The target is tetratricopeptide repeat protein 28 from Pleocyemata, possibly just one domain of it. The site is a mostly helical surface where hydrophobic side chains lie among polar and charged ones.

Target sequence: MSSLRAISVAAVTPSRTGAADAVSYMQQDLAVAKSLGDIAGECRAHGNLGSAYFSKGNYKEALTSHRYQLVLAMKCKDTQAAASALTSLGKWTQ

Our starting binder, a nanobody: QVKLEESGGGLVQAGGSLRLSCAASGRTLSNYLVGWFRQTPGKERELVAAIITSTGSTHYADSVKGRFTISRDNAKSTVYLQMNSLKPEDTAVYYCAAFVAETRRIYWGPGTQVTVSS

The two are predicted to dock like this:
Amino acid sequence: MSSLRAISVAAVTPSRTGAADAVSYMQQDLAVAKSLGDIAGECRAHGNLGSAYFSKGNYKEALTSHRYQLVLAMKCKDTQAAASALTSLGKWTQ
Amino acid sequence: QVKLEESGGGLVQAGGSLRLSCAASGRTLSNYLVGWFRQTPGKERELVAAIITSTGSTHYADSVKGRFTISRDNAKSTVYLQMNSLKPEDTAVYYCAAFVAETRRIYWGPGTQVTVSS
């Protein structure tokens, strides 16, 4: 029986190389939103990318993503999304 | 470019009120996102309230809803934070920040201390 070594009980296909990471998945979401002209979806995708880049320690990319999120949130006049982007940027900029 | 200056901080007893002002000078810009942040000892900087100056639309952190009100006076290029029912937990340095769509930059004020005593 092939099982996960550390968790032993959950039946999971063993991970190999090439598994998609969160950034790759979210880049696909961004591409879909762009193809549909979905500005709100683009905004959300940039926010998700920023968080994912931050979790990986890619802070320059995270800042860039959250800046795009902020620009699109302002276009949509979405104050909650704008506040979320500003929160993320405020933690990283002085 | 854009310069921000906070005022109105100080010492107040719990249950009291303060009004913070964030005055912007430099370029006249039509569309700002202005946020008030606070930083308490030992904690990360947190967003307290934000306003889109062109629409007046606002956002508040859960910890201040119903007690704090953000507002703007576009003629004076000033954003206000009215802080009512203050608690010792509100003690912090308060910073205003403005996102200027034309430059795509965030500008920060130097901060103002708010101290709420029991």

Numbering runs sequentially along each chain, without an antibody numbering scheme. Every structure and binding effect here is computed by a model, not measured in a laboratory. Each design changes the parent sequence, meaning the best binder so far, and is compared with it.

## Design 1: leucine at 106

We begin in CDR3 with p.Ile106Leu, where isoleucine packs against target Leu86 and Leu89. Predicted affinity is about the same, so the parent stays. Leucine keeps both partners, suggesting that either hydrophobic shape fits.

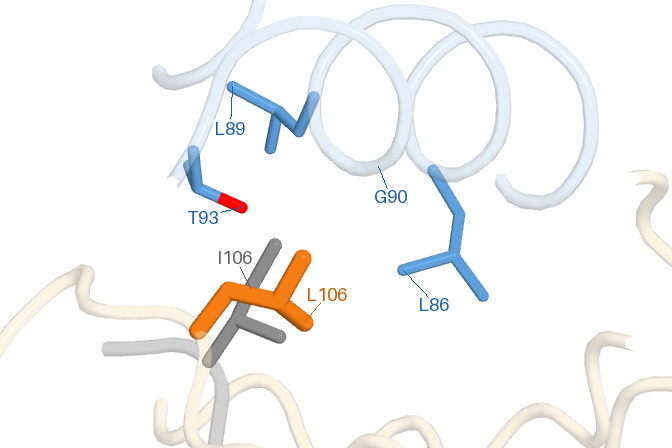
The change p.Ile106Leu, with the old side chain gray, the new one orange, and target residues including Leu86 and Leu89 blue. Dashes in these pictures mark polar contacts in a single prediction; the text follows the consensus of the predictions, so the two can differ.

## Design 2: arginine at 106

Next, p.Ile106Arg puts a charge beside those same target leucines. Predicted binding is far weaker, and we keep isoleucine. No reliable pose emerges, plausibly because burying a charge against hydrocarbon is costly.

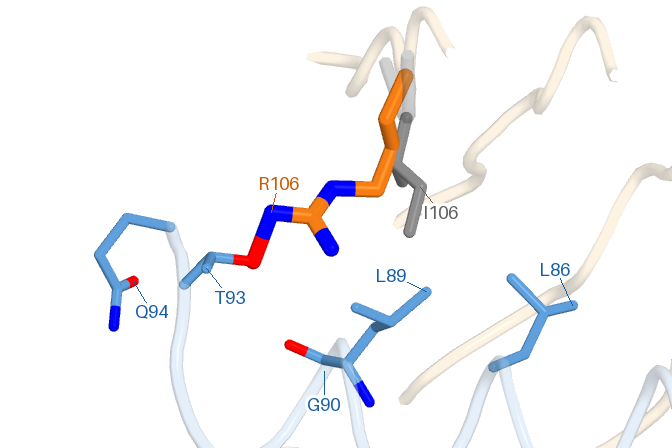
The change p.Ile106Arg near target Leu86, Leu89 and Thr93.

## Design 3: methionine at 99

Also in CDR3, p.Phe99Met replaces a ring resting on target Leu70, Val71 and Met74. This design ranks far worse and is dropped. The model cannot place it confidently; a flexible chain may be a poor substitute for a broad, rigid ring.

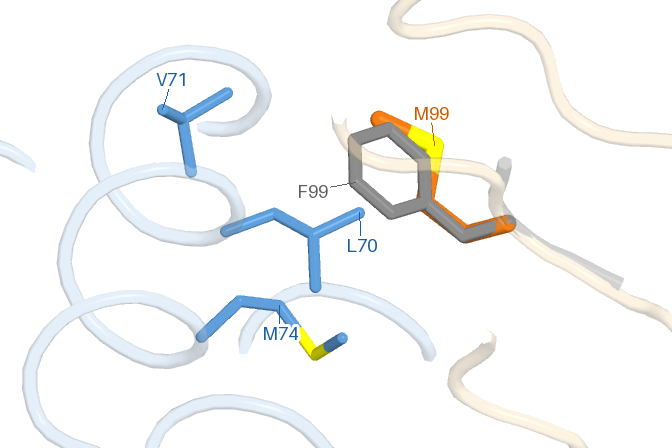
The change p.Phe99Met with target Leu70, Val71 and Met74.

## Design 4: threonine at 57

In CDR2, p.Ser57Thr alters a serine that only grazes target Thr79. Predicted affinity is lower, so serine stays. Threonine actually gains a hydrogen bond to Thr79, and the contacts do not explain the decline.

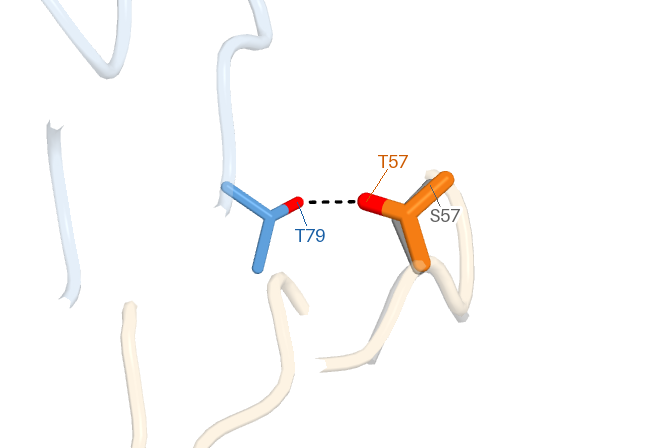
The change p.Ser57Thr beside target Thr79.

## Design 5: threonine at 52

The CDR2 change p.Ile52Thr shortens a side chain lying against target Met74, Lys77 and Thr79. It is expected to reduce affinity sharply, and we discard it. The pose is uncertain, perhaps because hydrophobic contact is removed with nothing to compensate.

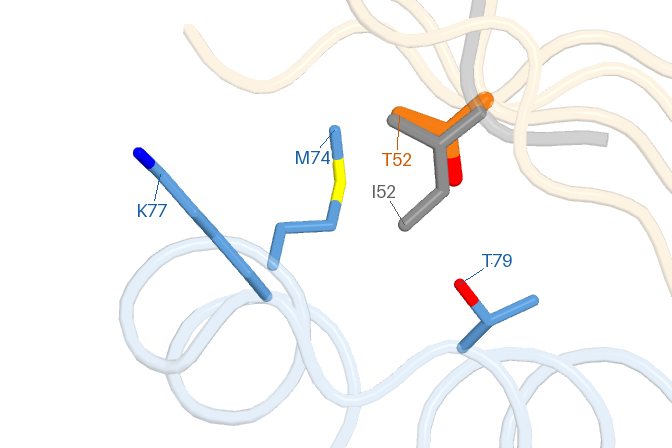
The change p.Ile52Thr with target Met74, Lys77 and Thr79.

## Design 6: positions 50 and 99

Now p.Ala50Phe accompanies p.Phe99Ile. The CDR2 alanine brushes target Ala83, while the phenylalanine covers target Leu70, Val71 and Met74. The result is a far poorer predicted binder, and neither change is kept. There is no dependable pose: crowding at 50, losing the ring at 99, or both could be responsible.

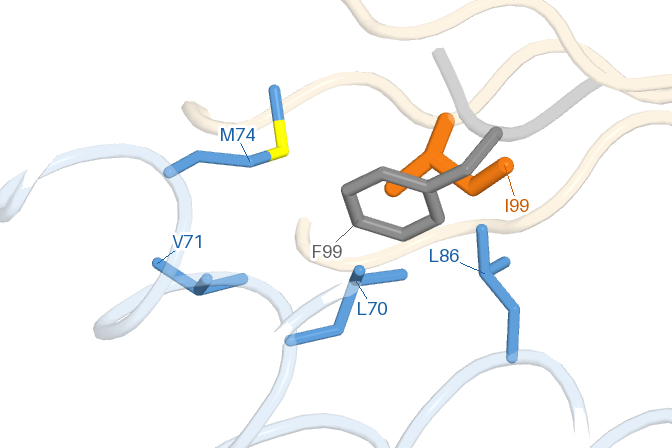
The change p.Phe99Ile with target Leu70, Val71, Met74 and Leu86.

## Design 7: serine at 32

In CDR1, p.Tyr32Ser replaces a ring that hardly reaches target Met74. Predicted affinity is higher, and this becomes the parent sequence. Serine makes equally little contact, so the interface offers no clear explanation.

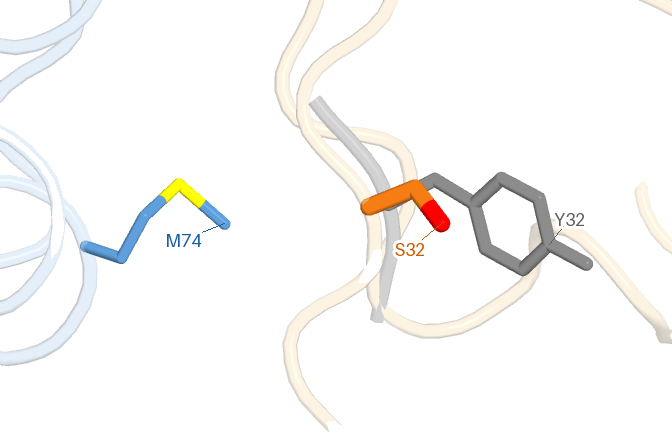
The change p.Tyr32Ser near target Met74.

## Design 8: positions 33 and 35

Staying in CDR1, we combine p.Leu33Met and p.Gly35Pro. Leucine packs against target Met74, Ala82 and Leu86; glycine skims Leu86. The pair ranks worse and is set aside. Proline now presses on Leu86, but methionine loses Ala82, and binder Ile52 loses target Lys77 and Thr79. Despite some new CDR3 contacts, either change may disturb the fit.

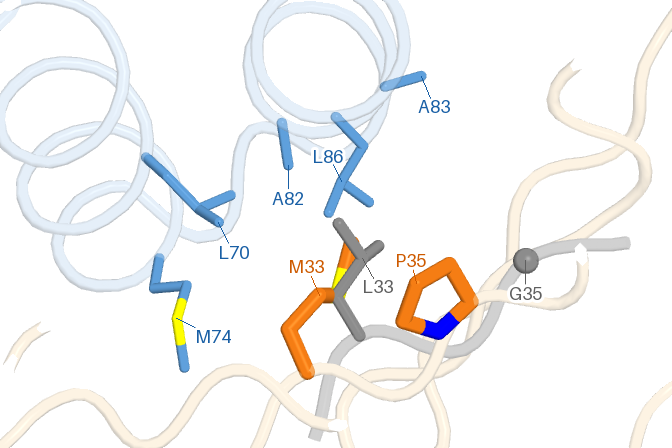
The changes p.Leu33Met and p.Gly35Pro with target Met74, Ala82 and Leu86.

## Design 9: positions 33 and 50

With p.Leu33Gln and p.Ala50Ser, polar groups replace the leucine on target Met74, Ala82 and Leu86 and the alanine bordering target Thr79 and Ala83. Predicted binding is much weaker, so the parent stands. The pose shifts: glutamine reaches Leu70 and hydrogen-bonds to the Ala82 backbone, but both it and binder Ile52 lose Met74. Added polarity probably suits this patch poorly, though we cannot separate the changes.

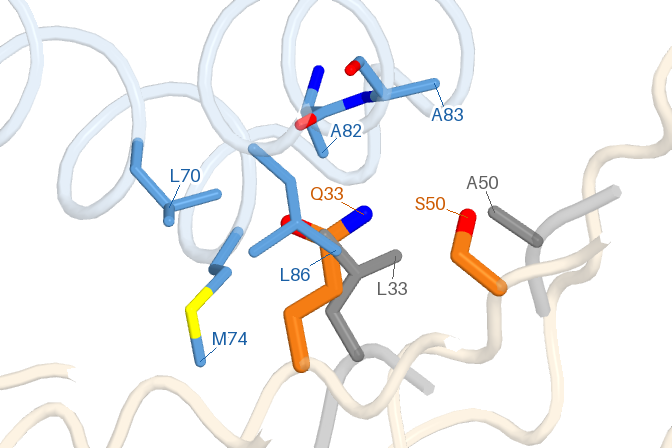
The changes p.Leu33Gln and p.Ala50Ser with target Leu70, Met74, Ala82, Ala83 and Leu86.

## Design 10: positions 33 and 52

Here p.Leu33Phe joins p.Ile52Asn. Both old residues contact target Met74, with leucine also on Ala82 and Leu86, and isoleucine on Lys77 and Thr79. Together they are expected to enhance affinity, and both carry forward. Phenylalanine keeps leucine's partners and adds target Leu70, Thr79 and Ala83, while asparagine only brushes Met74. The ring may take over packing from position 52, which would explain why a polar residue is now tolerated there, but neither change is tested alone.

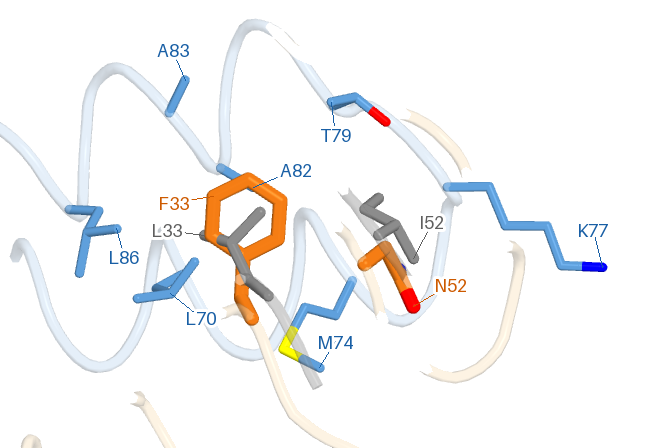
The changes p.Leu33Phe and p.Ile52Asn with target Leu70, Met74, Thr79, Ala82, Ala83 and Leu86.

## Design 11: histidine at 57

In this parent, binder Ser57 hydrogen-bonds to target Thr79, and we try p.Ser57His. The ranking hardly moves, so serine remains. Histidine packs against Thr79 instead, apparently an even trade.

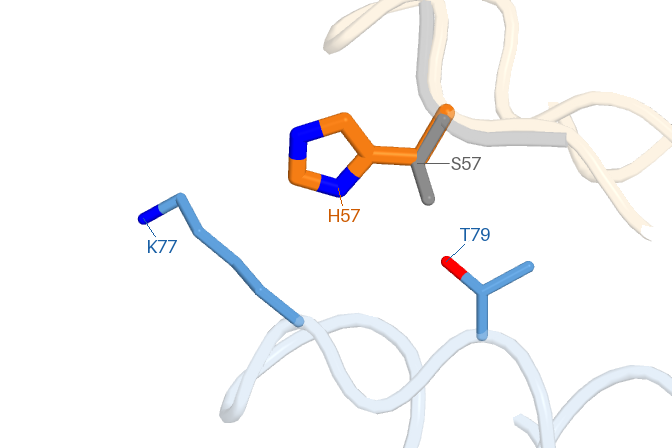
The change p.Ser57His with target Lys77 and Thr79.

## Design 12: aspartate at 105

The CDR3 change p.Arg105Asp reverses a positive charge close to target Arg67. This is a better predicted binder and our new parent. Aspartate makes no steady target contact, so relief of repulsion is a likelier reason than a salt bridge. Nearby, binder Arg104 gains packing against target Arg67 and Tyr68, and binder Ala101 against target Met74.

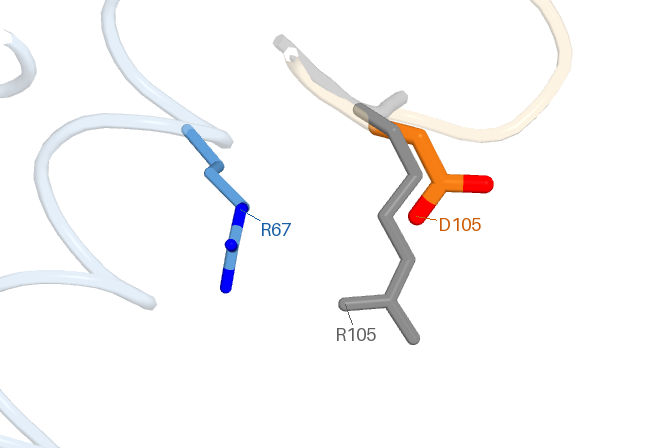
The change p.Arg105Asp near target Arg67.

## Design 13: positions 32 and 104

We pair p.Ser32Gly with p.Arg104Leu. Serine grazes target Met74; arginine lies against target Arg67, Tyr68 and Val71, its backbone hydrogen-bonding to Arg67. Predicted affinity is essentially unchanged, and neither is adopted. Leucine loses Arg67 but retains Tyr68 and Val71, hinting that nonpolar packing supplies much of this position's value.

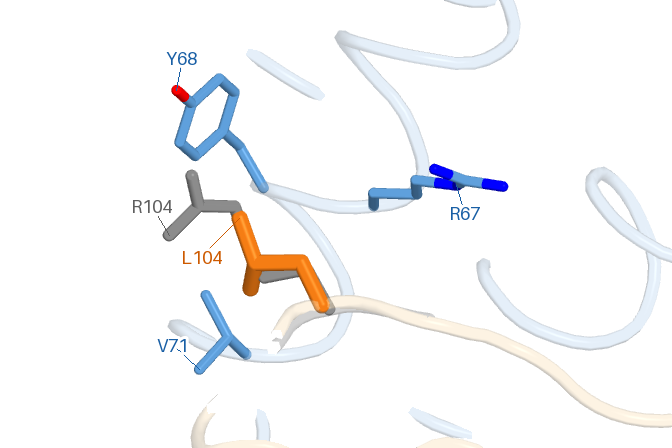
The change p.Arg104Leu with target Arg67, Tyr68 and Val71.

## Design 14: asparagine at 57

With p.Ser57Asn, we again replace the serine that hydrogen-bonds to target Thr79. Predicted binding is similar, and the parent stays. Asparagine scarcely meets Thr79, so that bond appears dispensable.

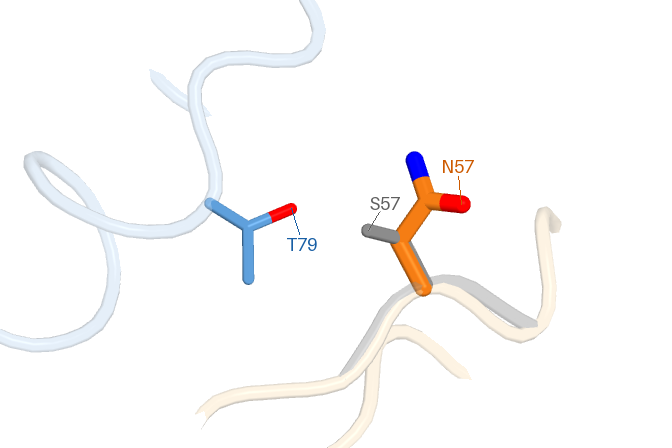
The change p.Ser57Asn beside target Thr79.

## Design 15: isoleucine at 99

Now p.Phe99Ile comes alone, replacing a ring that spans target Arg67, Leu70, Val71, Met74 and Leu89. Predicted affinity is far lower, and phenylalanine stays. No trustworthy pose results. As with methionine, hydrophobicity without the ring seems insufficient.

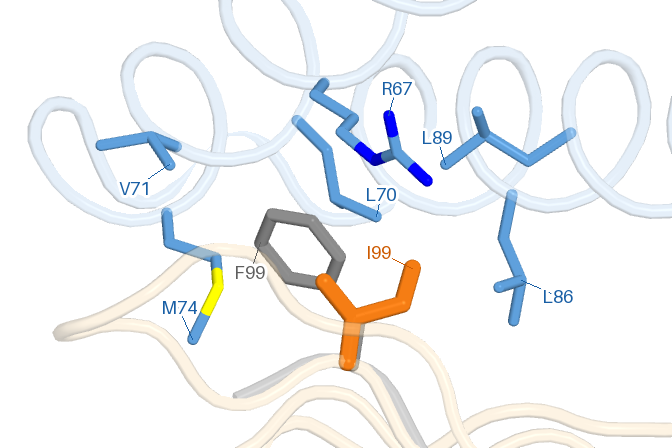
The change p.Phe99Ile laid onto the earlier design's pose, with target Arg67, Leu70, Val71, Met74, Leu86 and Leu89.

## Design 16: positions 31 and 99

We combine p.Asn31Gly, at a CDR1 residue just reaching target Met74, with p.Phe99Asn, at the ring covering that same broad patch. The design ranks far worse and is discarded. Its placement is unresolved. Losing the ring is the likely cause, given the other changes at 99, although glycine may contribute.

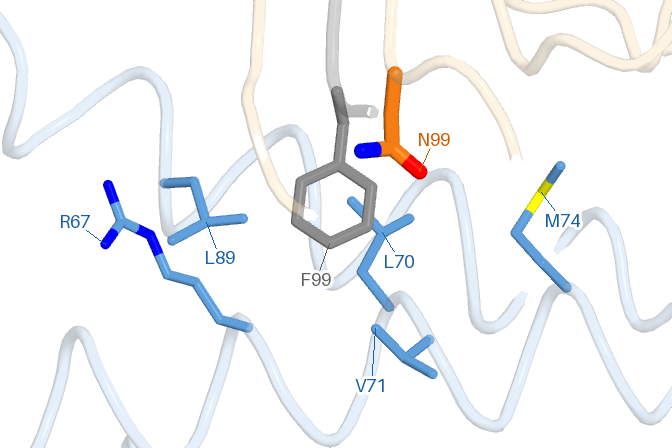
The change p.Phe99Asn with target Arg67, Leu70, Val71, Met74 and Leu89.

## Design 17: tryptophan at 32

The change p.Ser32Trp greatly enlarges a residue in marginal contact with target Met74. Predicted affinity holds steady, and we retain serine. Tryptophan also only skims Met74, so size alone seems not to explain serine's earlier advantage over tyrosine.

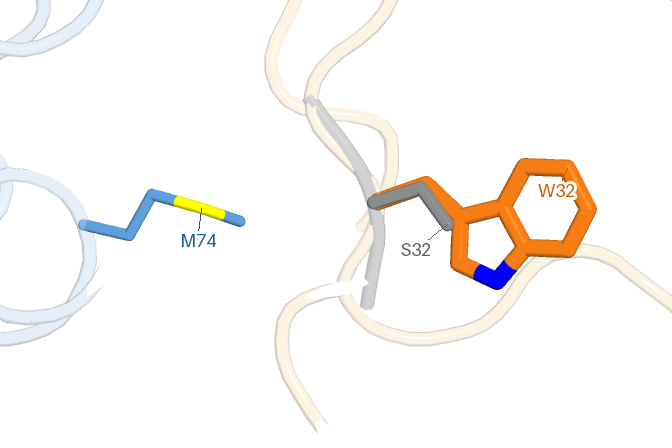
The change p.Ser32Trp near target Met74.

## Design 18: tyrosine at 31

Next door, p.Asn31Tyr replaces the asparagine at the fringe of target Met74. It ranks about level with the parent, which stays. Tyrosine does pack against Met74, but more contact with this already covered residue apparently adds little.

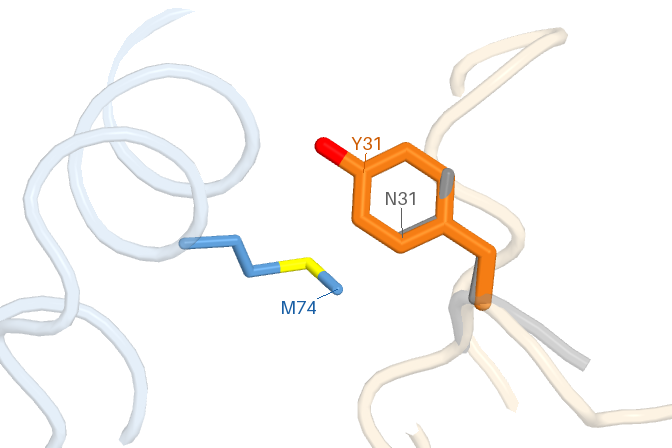
The change p.Asn31Tyr beside target Met74.

## What this target wants

The best binder is design 12, carrying p.Tyr32Ser, p.Leu33Phe, p.Ile52Asn and p.Arg105Asp. It ranks far better than the start, and its interface is confidently predicted.

Final sequence: QVKLEESGGGLVQAGGSLRLSCAASGRTLSNSFVGWFRQTPGKERELVAAINTSTGSTHYADSVKGRFTISRDNAKSTVYLQMNSLKPEDTAVYYCAAFVAETRDIYWGPGTQVTVSS

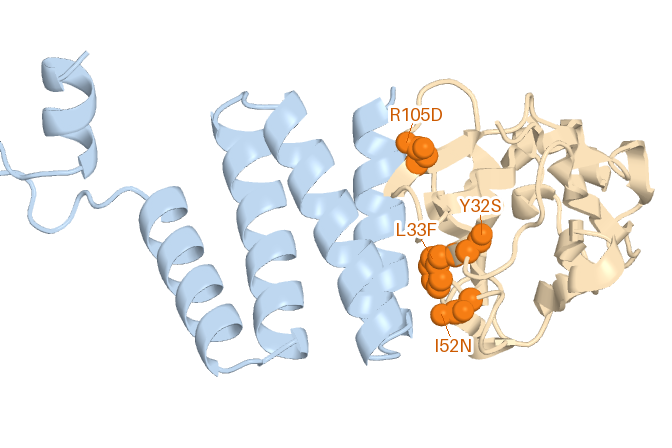
The whole final complex, with the target pale blue, the binder pale orange, and side chains that differ from the start as orange spheres.

The predictions favor an aromatic core. Binder Phe99 covers target Leu70, Val71, Met74 and Leu89, and every design replacing it ranks far worse. Binder Phe33, introduced together with Asn52, stretches from target Leu70 and Met74 to Ala82, Ala83 and Leu86. Framework residues Phe37, Leu47 and Trp108 extend the packing over target Ala83, Leu86, Thr87 and Gly90, while binder Glu44 forms a salt bridge with target Lys91, though none of these is varied.

Around that core, the model prefers a hydrophobic side chain at binder position 106, aspartate over arginine at 105, and enough nonpolar surface at 104 to meet target Tyr68 and Val71. Positions 31, 32 and 57 allow more variety, although tyrosine at 32 and threonine at 57 each rank below serine.

The predictions argue against removing the ring at 99, placing positive charge at 105 or 106, and making 33 or 52 polar without compensating packing. An extra hydrogen bond or contact does not by itself mean stronger predicted binding.